The binder covered a patch of helix, strand and loop on an Actinomycetes protein containing a dinitrogenase iron-molybdenum cofactor biosynthesis domain. Leucine, proline and tryptophan gave this surface its nonpolar parts, interspersed with charged side chains and exposed backbone. All the complexes described here were modeled, and every binding outcome is a prediction drawn from them.

Target sequence: MIAGDTPVLVHNCGEEEVRDAIQSAYPERNVRTGGDVRRPDGTQWTDHDVYDDDFVCEVACGGGKGKVAQMEERILPSAGGRRVAIYGPNLKGSVVKGIENLGVPVFRDMDDLITWVGPKP

Starting binder, an 89-residue minibinder: NEDEEEEERRRFQLAIGNNIAFQIEWAIRMLRKYRGPSRRARRIRRKTKRLLRQLIRAFIRFLATAKVSGRFKRAARRLIRRGRRALRN

Here is the predicted structure of the unmutated complex.
């Protein structure tokens, strides 16, 4: 391990790292990032961080300011019948509770997220 | 306008309810699939049961306040009963 000021490969919190981890665990899936979703009138609705045809996973690297509202008003309405979760290793407890009240699993651990995703159905 | 805002609000509530239902159904399937004695299967079942308990609580909370049809409520209550049964097995 190189000096601890800059963790490498273990604590990078980003869409590509999450996508890559899920894709590596389940090669048969087609996991993508940055999915632009539009309302029926053509205006921008939201982006999906990490997704395929079975799930949508929001990725939150900070404490989660605004994430409860984003989940309720944008991510859940646009998920199109897919399961929804959030990966957020640093989410504040109040944010976690708010998201769990919406019925959305919160994962702080990549292995737990990967378990939830599961093999292609 | 107020009609559009109310319709958007109804869409949000339906999306929440449908997601909870999808996840409960998924959790029940996972508990059925991973019945074996292996350490991995037991870990998956334990994690899935924890999520299923959270989902059932969220669904009950949702049903107490959401404006959804009686048909939806009856289906949701049946799913909650199935989820509770799956937690016992």
């Amino acid at each position: 391990m190189i000096a601890g000021d800059t963790p490498v490969l273990v604590h990078n919190c980003g869409e590509e790292e999450v996508r890559d981890a899920i894709q590596s665990a389940y090669p048969e899936r087609n996991v993508r990032t940055g999915g632009d979703v539009r309302r029926p009138d053509g205006t921008q609705w939201t982006d999906h961080d990490v997704y395929d045809d079975d799930f949508v996973c929001e990725v939150a690297c900070g404490g989660g300011k605004g994430k409860v509202a984003q989940m309720e008003e944008r991510i859940l309405p646009s998920a199109g019948g897919r399961r929804v979760a959030i990966y957020g290793p640093n989410l504040k407890g109040s944010v976690v509770k708010g998201i769990e009240n919406l019925g959305v699993p919160v994962f702080r651990d990549m292995d737990d997220l990967i378990t939830w995703v599961g093999p292609k159905p | 306008n107020e009609d559009e805002e109310e319709e958007e609000r109804r869409r949000f509530q339906l999306a929440i309810g449908n997601n909870i239902a999808f996840q409960i159904e998924w959790a029940i399937r996972m508990l059925r699939k991973y019945r074996g004695p292996s350490r991995r299967a037991r870990r998956i079942r334990r994690k899935t049961k924890r999520l299923l308990r959270q989902l059932i609580r969220a669904f009950i909370r949702f049903l107490a306040t959401a404006k959804v049809s009686g048909r939806f409520k009856r289906a949701a209550r049946r799913l909650i009963r199935r989820g509770r049964r799956a937690l016992r097995n």

The binder's first helix ran from target E73 and P77, past V84, to W116. Its second helix met target N101, G103, P105, D112 and T115. Each round changed the binder and compared the result with the parent, the best design up to that point.

## Round 1: positions 54 and 55

The second helix received Q to Y at position 54 and L to N at position 55. Q54 had grazed target E100, and L55 had rested on target G103. Predicted binding was greatly reduced. The tyrosine still only grazed E100, the asparagine found no steady partner, and contacts with target N101, L102 and P105 lapsed. Polar asparagine was probably a poor cover for the glycine, though the changes were not separated.

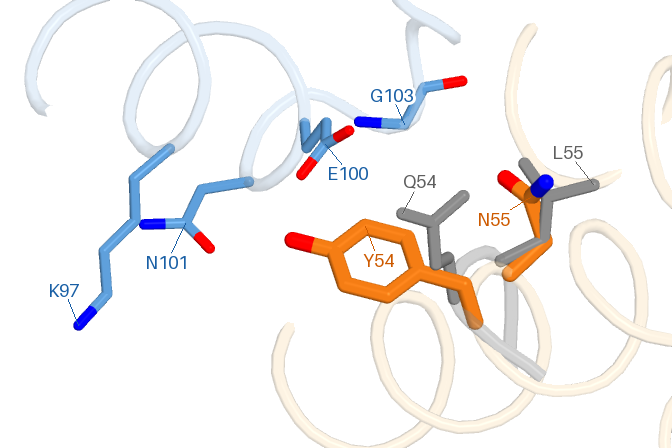
Q to Y at 54 and L to N at 55 near target E100 and G103, with old side chains gray, new ones orange and target residues blue. In every panel, a dashed line is a polar contact in that particular model; only those that persist from model to model count as bonds in the text.

## Round 2: positions 54 and 55

The same neighbors of target E100 and G103 became Q to D at position 54 and L to I at position 55. The variant scored below the parent. Aspartate put a negative charge near E100, and isoleucine scarcely reached G103, so repulsion and looser packing may both have contributed.

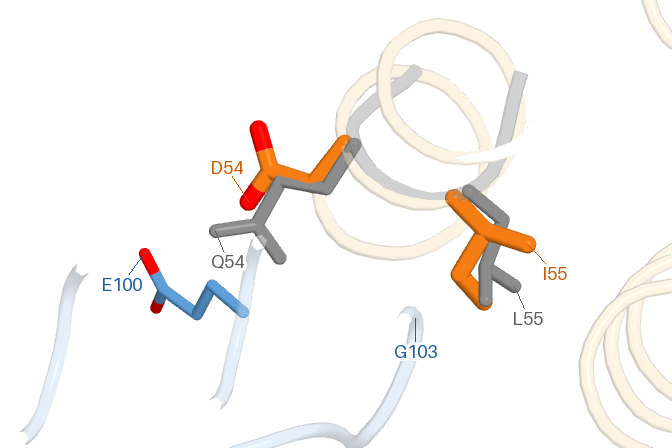
Q to D at 54 and L to I at 55, with target E100 and G103.

## Round 3: positions 23 and 55

Q to W at position 23 accompanied L to Y at position 55, over target G103. Q23 had lain against target P105, hydrogen bonding to W116 and the V84 backbone. The calculation strongly disfavored the pair and gave no reliable placement. Large rings may have crowded the interface while removing the amide's bonds.

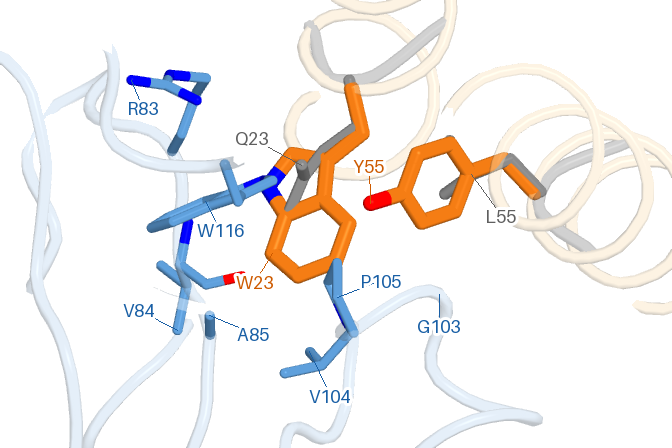
Q to W at 23 and L to Y at 55, laid onto the parent's pose near target V84, G103, P105 and W116.

## Round 4: positions 12 and 19

The changes were F to Y at position 12, which had covered target E73 and P77, and N to K at position 19, which had touched target L76 and hydrogen bonded to the G103 backbone. By the model, this design was much less likely to bind. Its position was uncertain, leaving no contacts to distinguish the two changes.

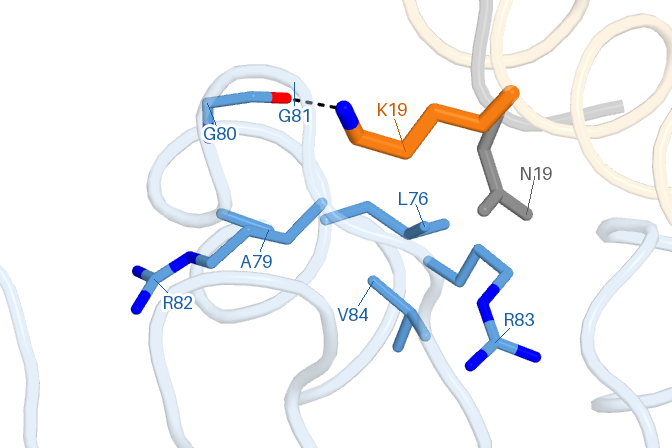
N to K at 19, with target L76, R82, R83 and V84.

## Round 5: positions 51 and 61

L to M at position 51, against target P105, came with R to F at position 61, against target N101. Predicted affinity fell sharply. Methionine kept P105 and reached target F107 and W116, while phenylalanine made no lasting contact. Losing a polar partner for N101 may have mattered, but neither change was isolated.

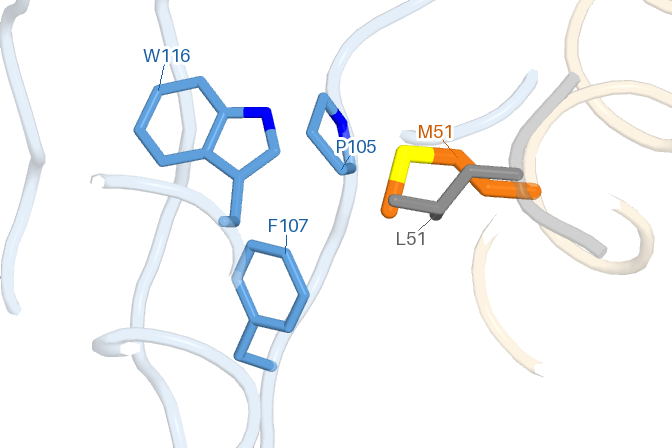
L to M at 51, with target P105, F107 and W116.

## Round 6: positions 19 and 47

N to I at position 19 replaced the amide beside target L76 and G103, and K to H at position 47 replaced the lysine paired with target D112. The design scored far below the parent and had no dependable pose. Isoleucine's side chain cannot hydrogen bond, and short, mostly neutral histidine was unlikely to preserve the salt bridge.

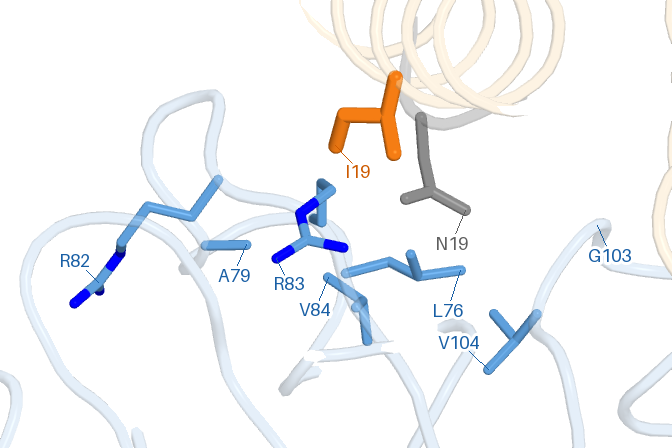
N to I at 19, with target L76, V84 and G103.

## Round 7: position 19

N to K at position 19, next to target L76 and G103, was tried alone. Predicted binding dropped steeply, again without a trustworthy pose. This change was therefore enough to account for round 4. The site seemed to suit a compact, neutral amide better than a long cation near target R82 and R83.

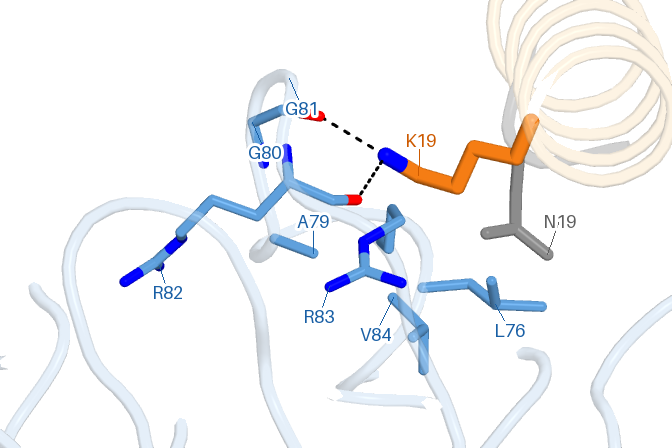
N to K at 19 on its own, with target L76, R82 and R83.

## Round 8: positions 22 and 34

F to Y at position 22 joined Y to V at loop position 34. F22 had brushed target G81 and R82, and Y34 had brushed target P119. The calculation disfavored the result. The new tyrosine hydrogen bonded to target D54 and lay against R82 and R83, but valine lost P119 and binder N19 lost its bond to G103. Those losses may have outweighed the gains.

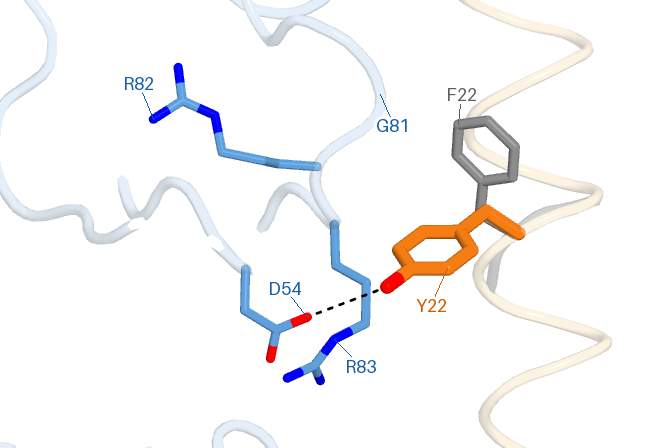
F to Y at 22, with target D54, G81, R82 and R83.

## Round 9: position 30

M to L at position 30 altered a residue in slight contact with target T115. The model judged binding much less likely. Leucine touched T115 just as lightly, yet packing against distant target E72, L102 and G103 was lost. The branched side chain may have shifted the helices, since the local contact explained little.

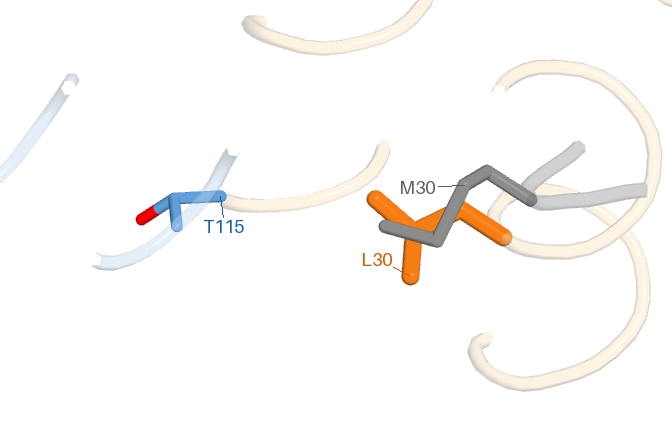
M to L at 30, with target T115.

## Round 10: positions 54 and 61

Q to P at position 54, at the edge of target E100, was paired with R to F at position 61, beside target N101. Predicted affinity fell. Phenylalanine again found no stable partner, and binder L51 left target P105. Proline, lacking a backbone NH, may also have distorted the second helix.

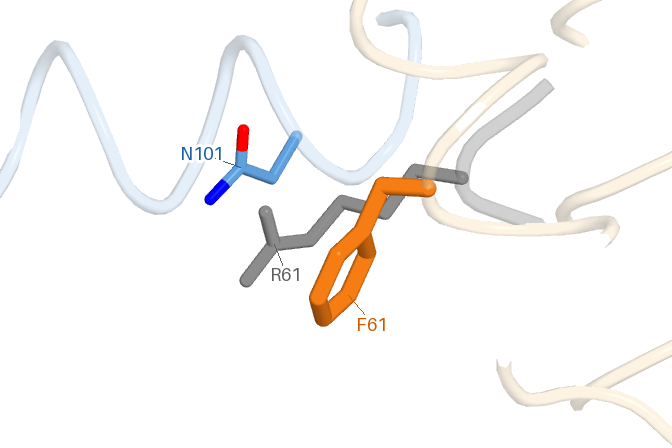
R to F at 61, with target N101.

## Round 11: position 26

W to Y at position 26 exchanged the ring lying against target R83 and W116. The calculation disfavored it heavily. Tyrosine kept R83 and hydrogen bonded to the W116 backbone, but no longer packed against that residue, and contacts with target L102 and G103 slipped. The broader indole probably filled this site better.

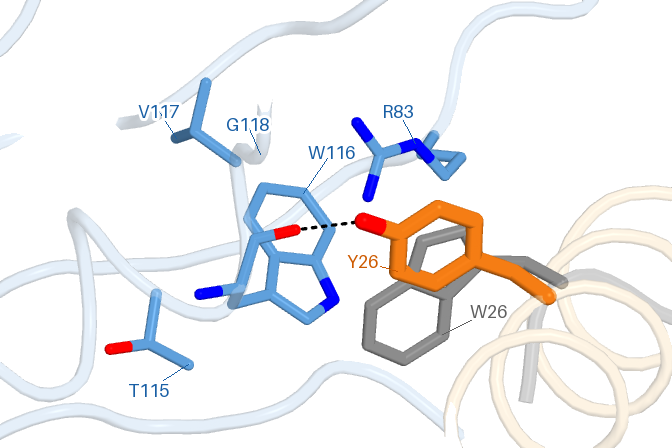
W to Y at 26, with target R83 and W116.

## Round 12: positions 44 and 51

I to K at position 44 and L to E at position 51 replaced side chains resting on target T115 and P105, respectively. Predicted binding was severely reduced, and the model could not place the binder with confidence. Both changes put charge at nonpolar contacts, where shedding water would probably be costly.

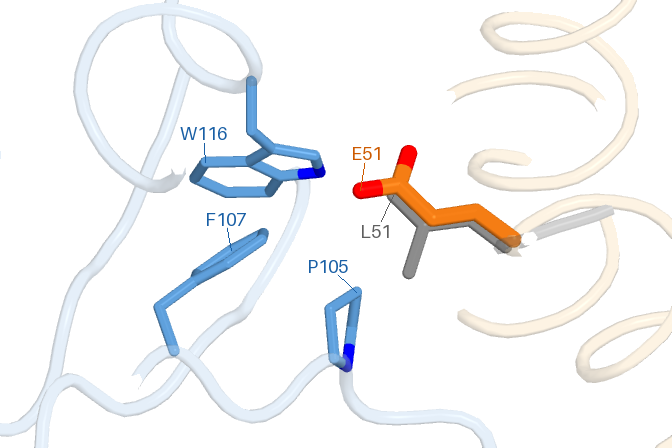
L to E at 51, laid onto the parent's pose near target P105, F107 and W116.

## Round 13: position 61

R to K at position 61 changed the side chain touching target N101. Predicted binding was essentially unchanged, and the starting design remained the parent. Lysine hydrogen bonded to N101, suggesting that either long, basic residue could serve here.

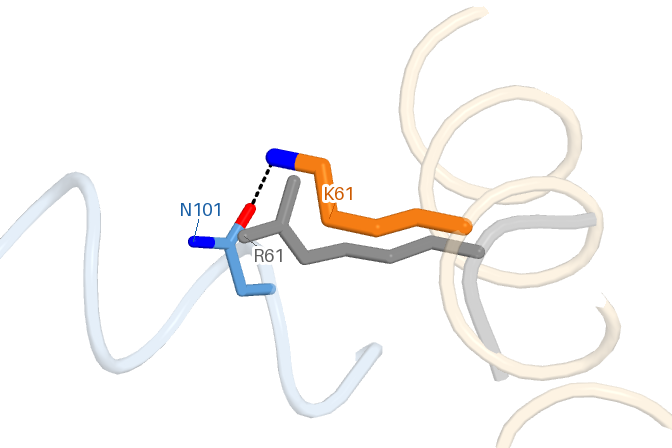
R to K at 61, with target N101.

## Round 14: position 48

T to F at position 48 replaced a second-helix residue with no steady target contact. Predicted affinity rose, and this design became the parent. The ring settled against target T115 and W116, apparently covering surface that threonine could not reach. Binder W26 traded its packing on W116 for a backbone hydrogen bond, and binder K33 met target P119.

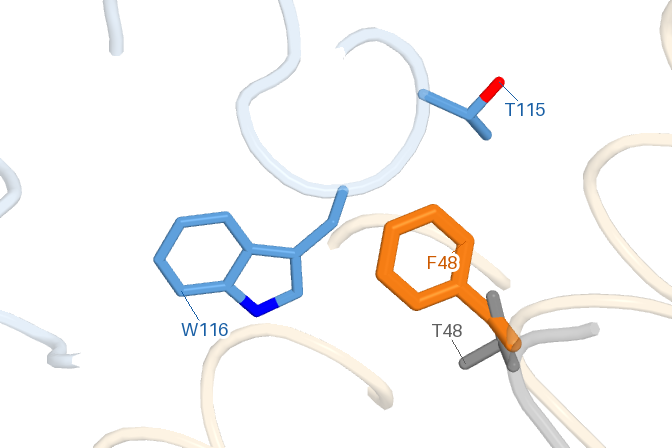
T to F at 48, with target T115 and W116.

## Round 15: position 22

F to Y at position 22, where the ring now lay on target G81, was tried alone. It scored level with the parent and was not kept. Tyrosine made the same contact, without the bond to target D54 seen in round 8, so its hydroxyl seemed to add little.

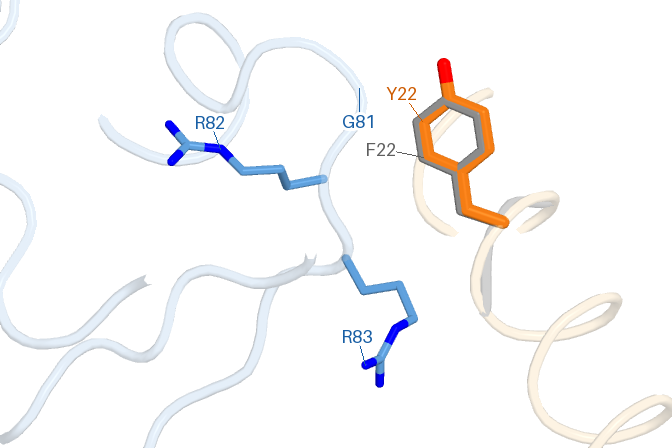
F to Y at 22, with target G81, R82 and R83.

## Round 16: positions 33 and 48

K to R at position 33, on target P119, came with F to L at position 48, on target T115 and W116. By the model, the variant was less likely to bind. Arginine retained P119, whereas leucine held neither partner. Together with round 14, this pointed to the ring's reach as the likelier factor.

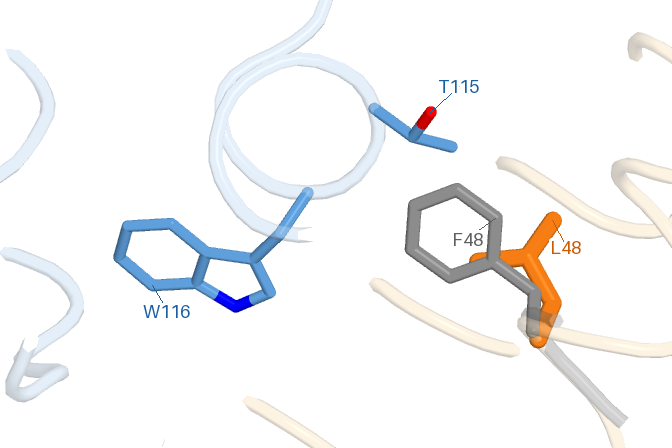
F to L at 48, with target T115 and W116.

## Round 17: position 44

I to F at position 44 enlarged a residue resting on target T115. Predicted affinity fell a long way. Phenylalanine still touched T115, and binder K33 lost target P119. Crowding one turn from binder F48 was possible, but the contacts did not explain so large a drop.

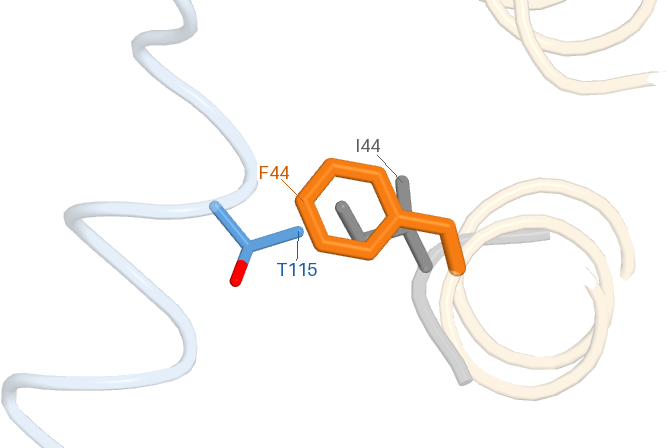
I to F at 44, with target T115.

## Round 18: positions 23 and 54

Q to N at position 23 shortened the amide bonded to target V84 and W116, while Q to F at position 54 replaced a residue now packed against target E100. Predicted binding improved, and both changes passed into the new parent. Asparagine kept both hydrogen bonds, phenylalanine spread across target E100, G103 and V104, and binder W26 gained target V117 and G118. A closer amide fit, the added ring, or both could have been responsible.

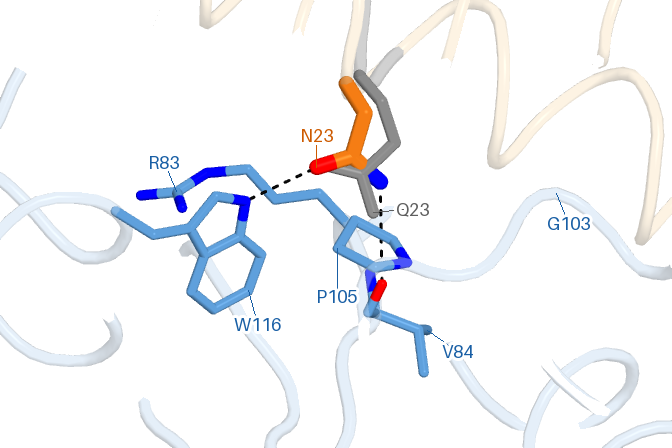
Q to N at 23, with target V84, P105 and W116.

## Round 19: position 51

L to W at position 51 enlarged the side chain on target P105. The calculation showed no clear preference, so the parent stood. Tryptophan left P105 for target F107, D112, T115 and W116, an exchange that apparently brought no net benefit.

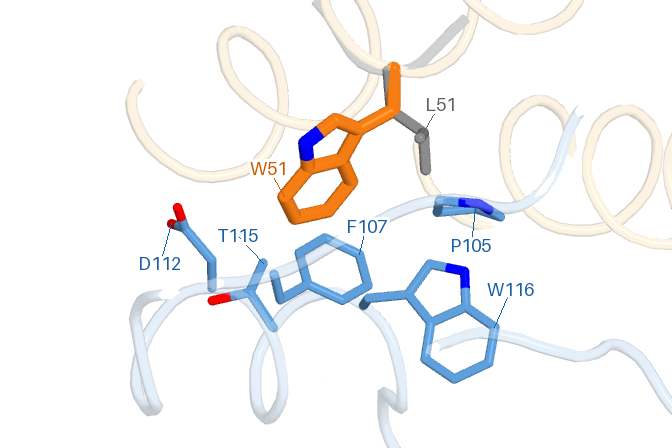
L to W at 51, with target P105, F107, D112, T115 and W116.

## The final design

The best design came from round 18 and carried Q to N at position 23, T to F at position 48 and Q to F at position 54. Its predicted binding was far better than the starting design's, and its interface was modeled with confidence.

Final binder: NEDEEEEERRRFQLAIGNNIAFNIEWAIRMLRKYRGPSRRARRIRRKFKRLLRFLIRAFIRFLATAKVSGRFKRAARRLIRRGRRALRN

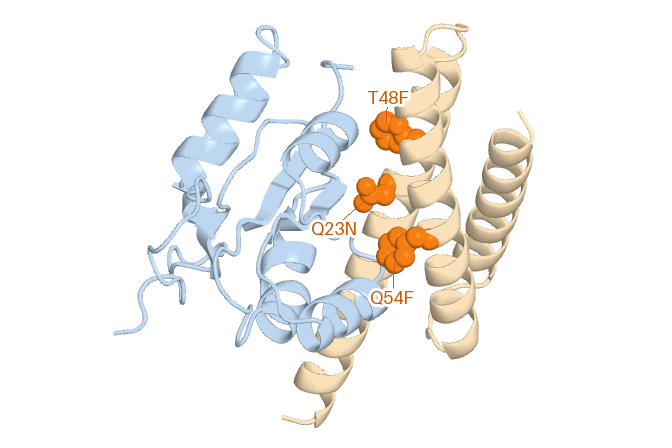
The final complex, with the target pale blue, the binder pale orange and side chains differing from the start as orange spheres.

On the binder's first helix, the predictions favored small amides at 19 and 23, bonded to the target's V84 backbone, and tryptophan at 26 against target R83 and the stretch from W116 to P121. F12 and I16 supplied packing on target P77 and L102. On the second helix, they favored isoleucine at 44 and phenylalanine at 48 around target T115 and W116. The best design also had phenylalanine at 54 over target G103 and lysine at 47 opposite target D112, though neither position was tested alone. Position 51 accepted leucine or tryptophan, and 61 arginine or lysine.

The predictions argued against lysine at 19, tyrosine at 26, leucine at 30 and phenylalanine at 44. Less certainly, because they came in pairs, they also disfavored charges at 44 and 51, an acid facing target E100, proline within the second helix and phenylalanine at 61.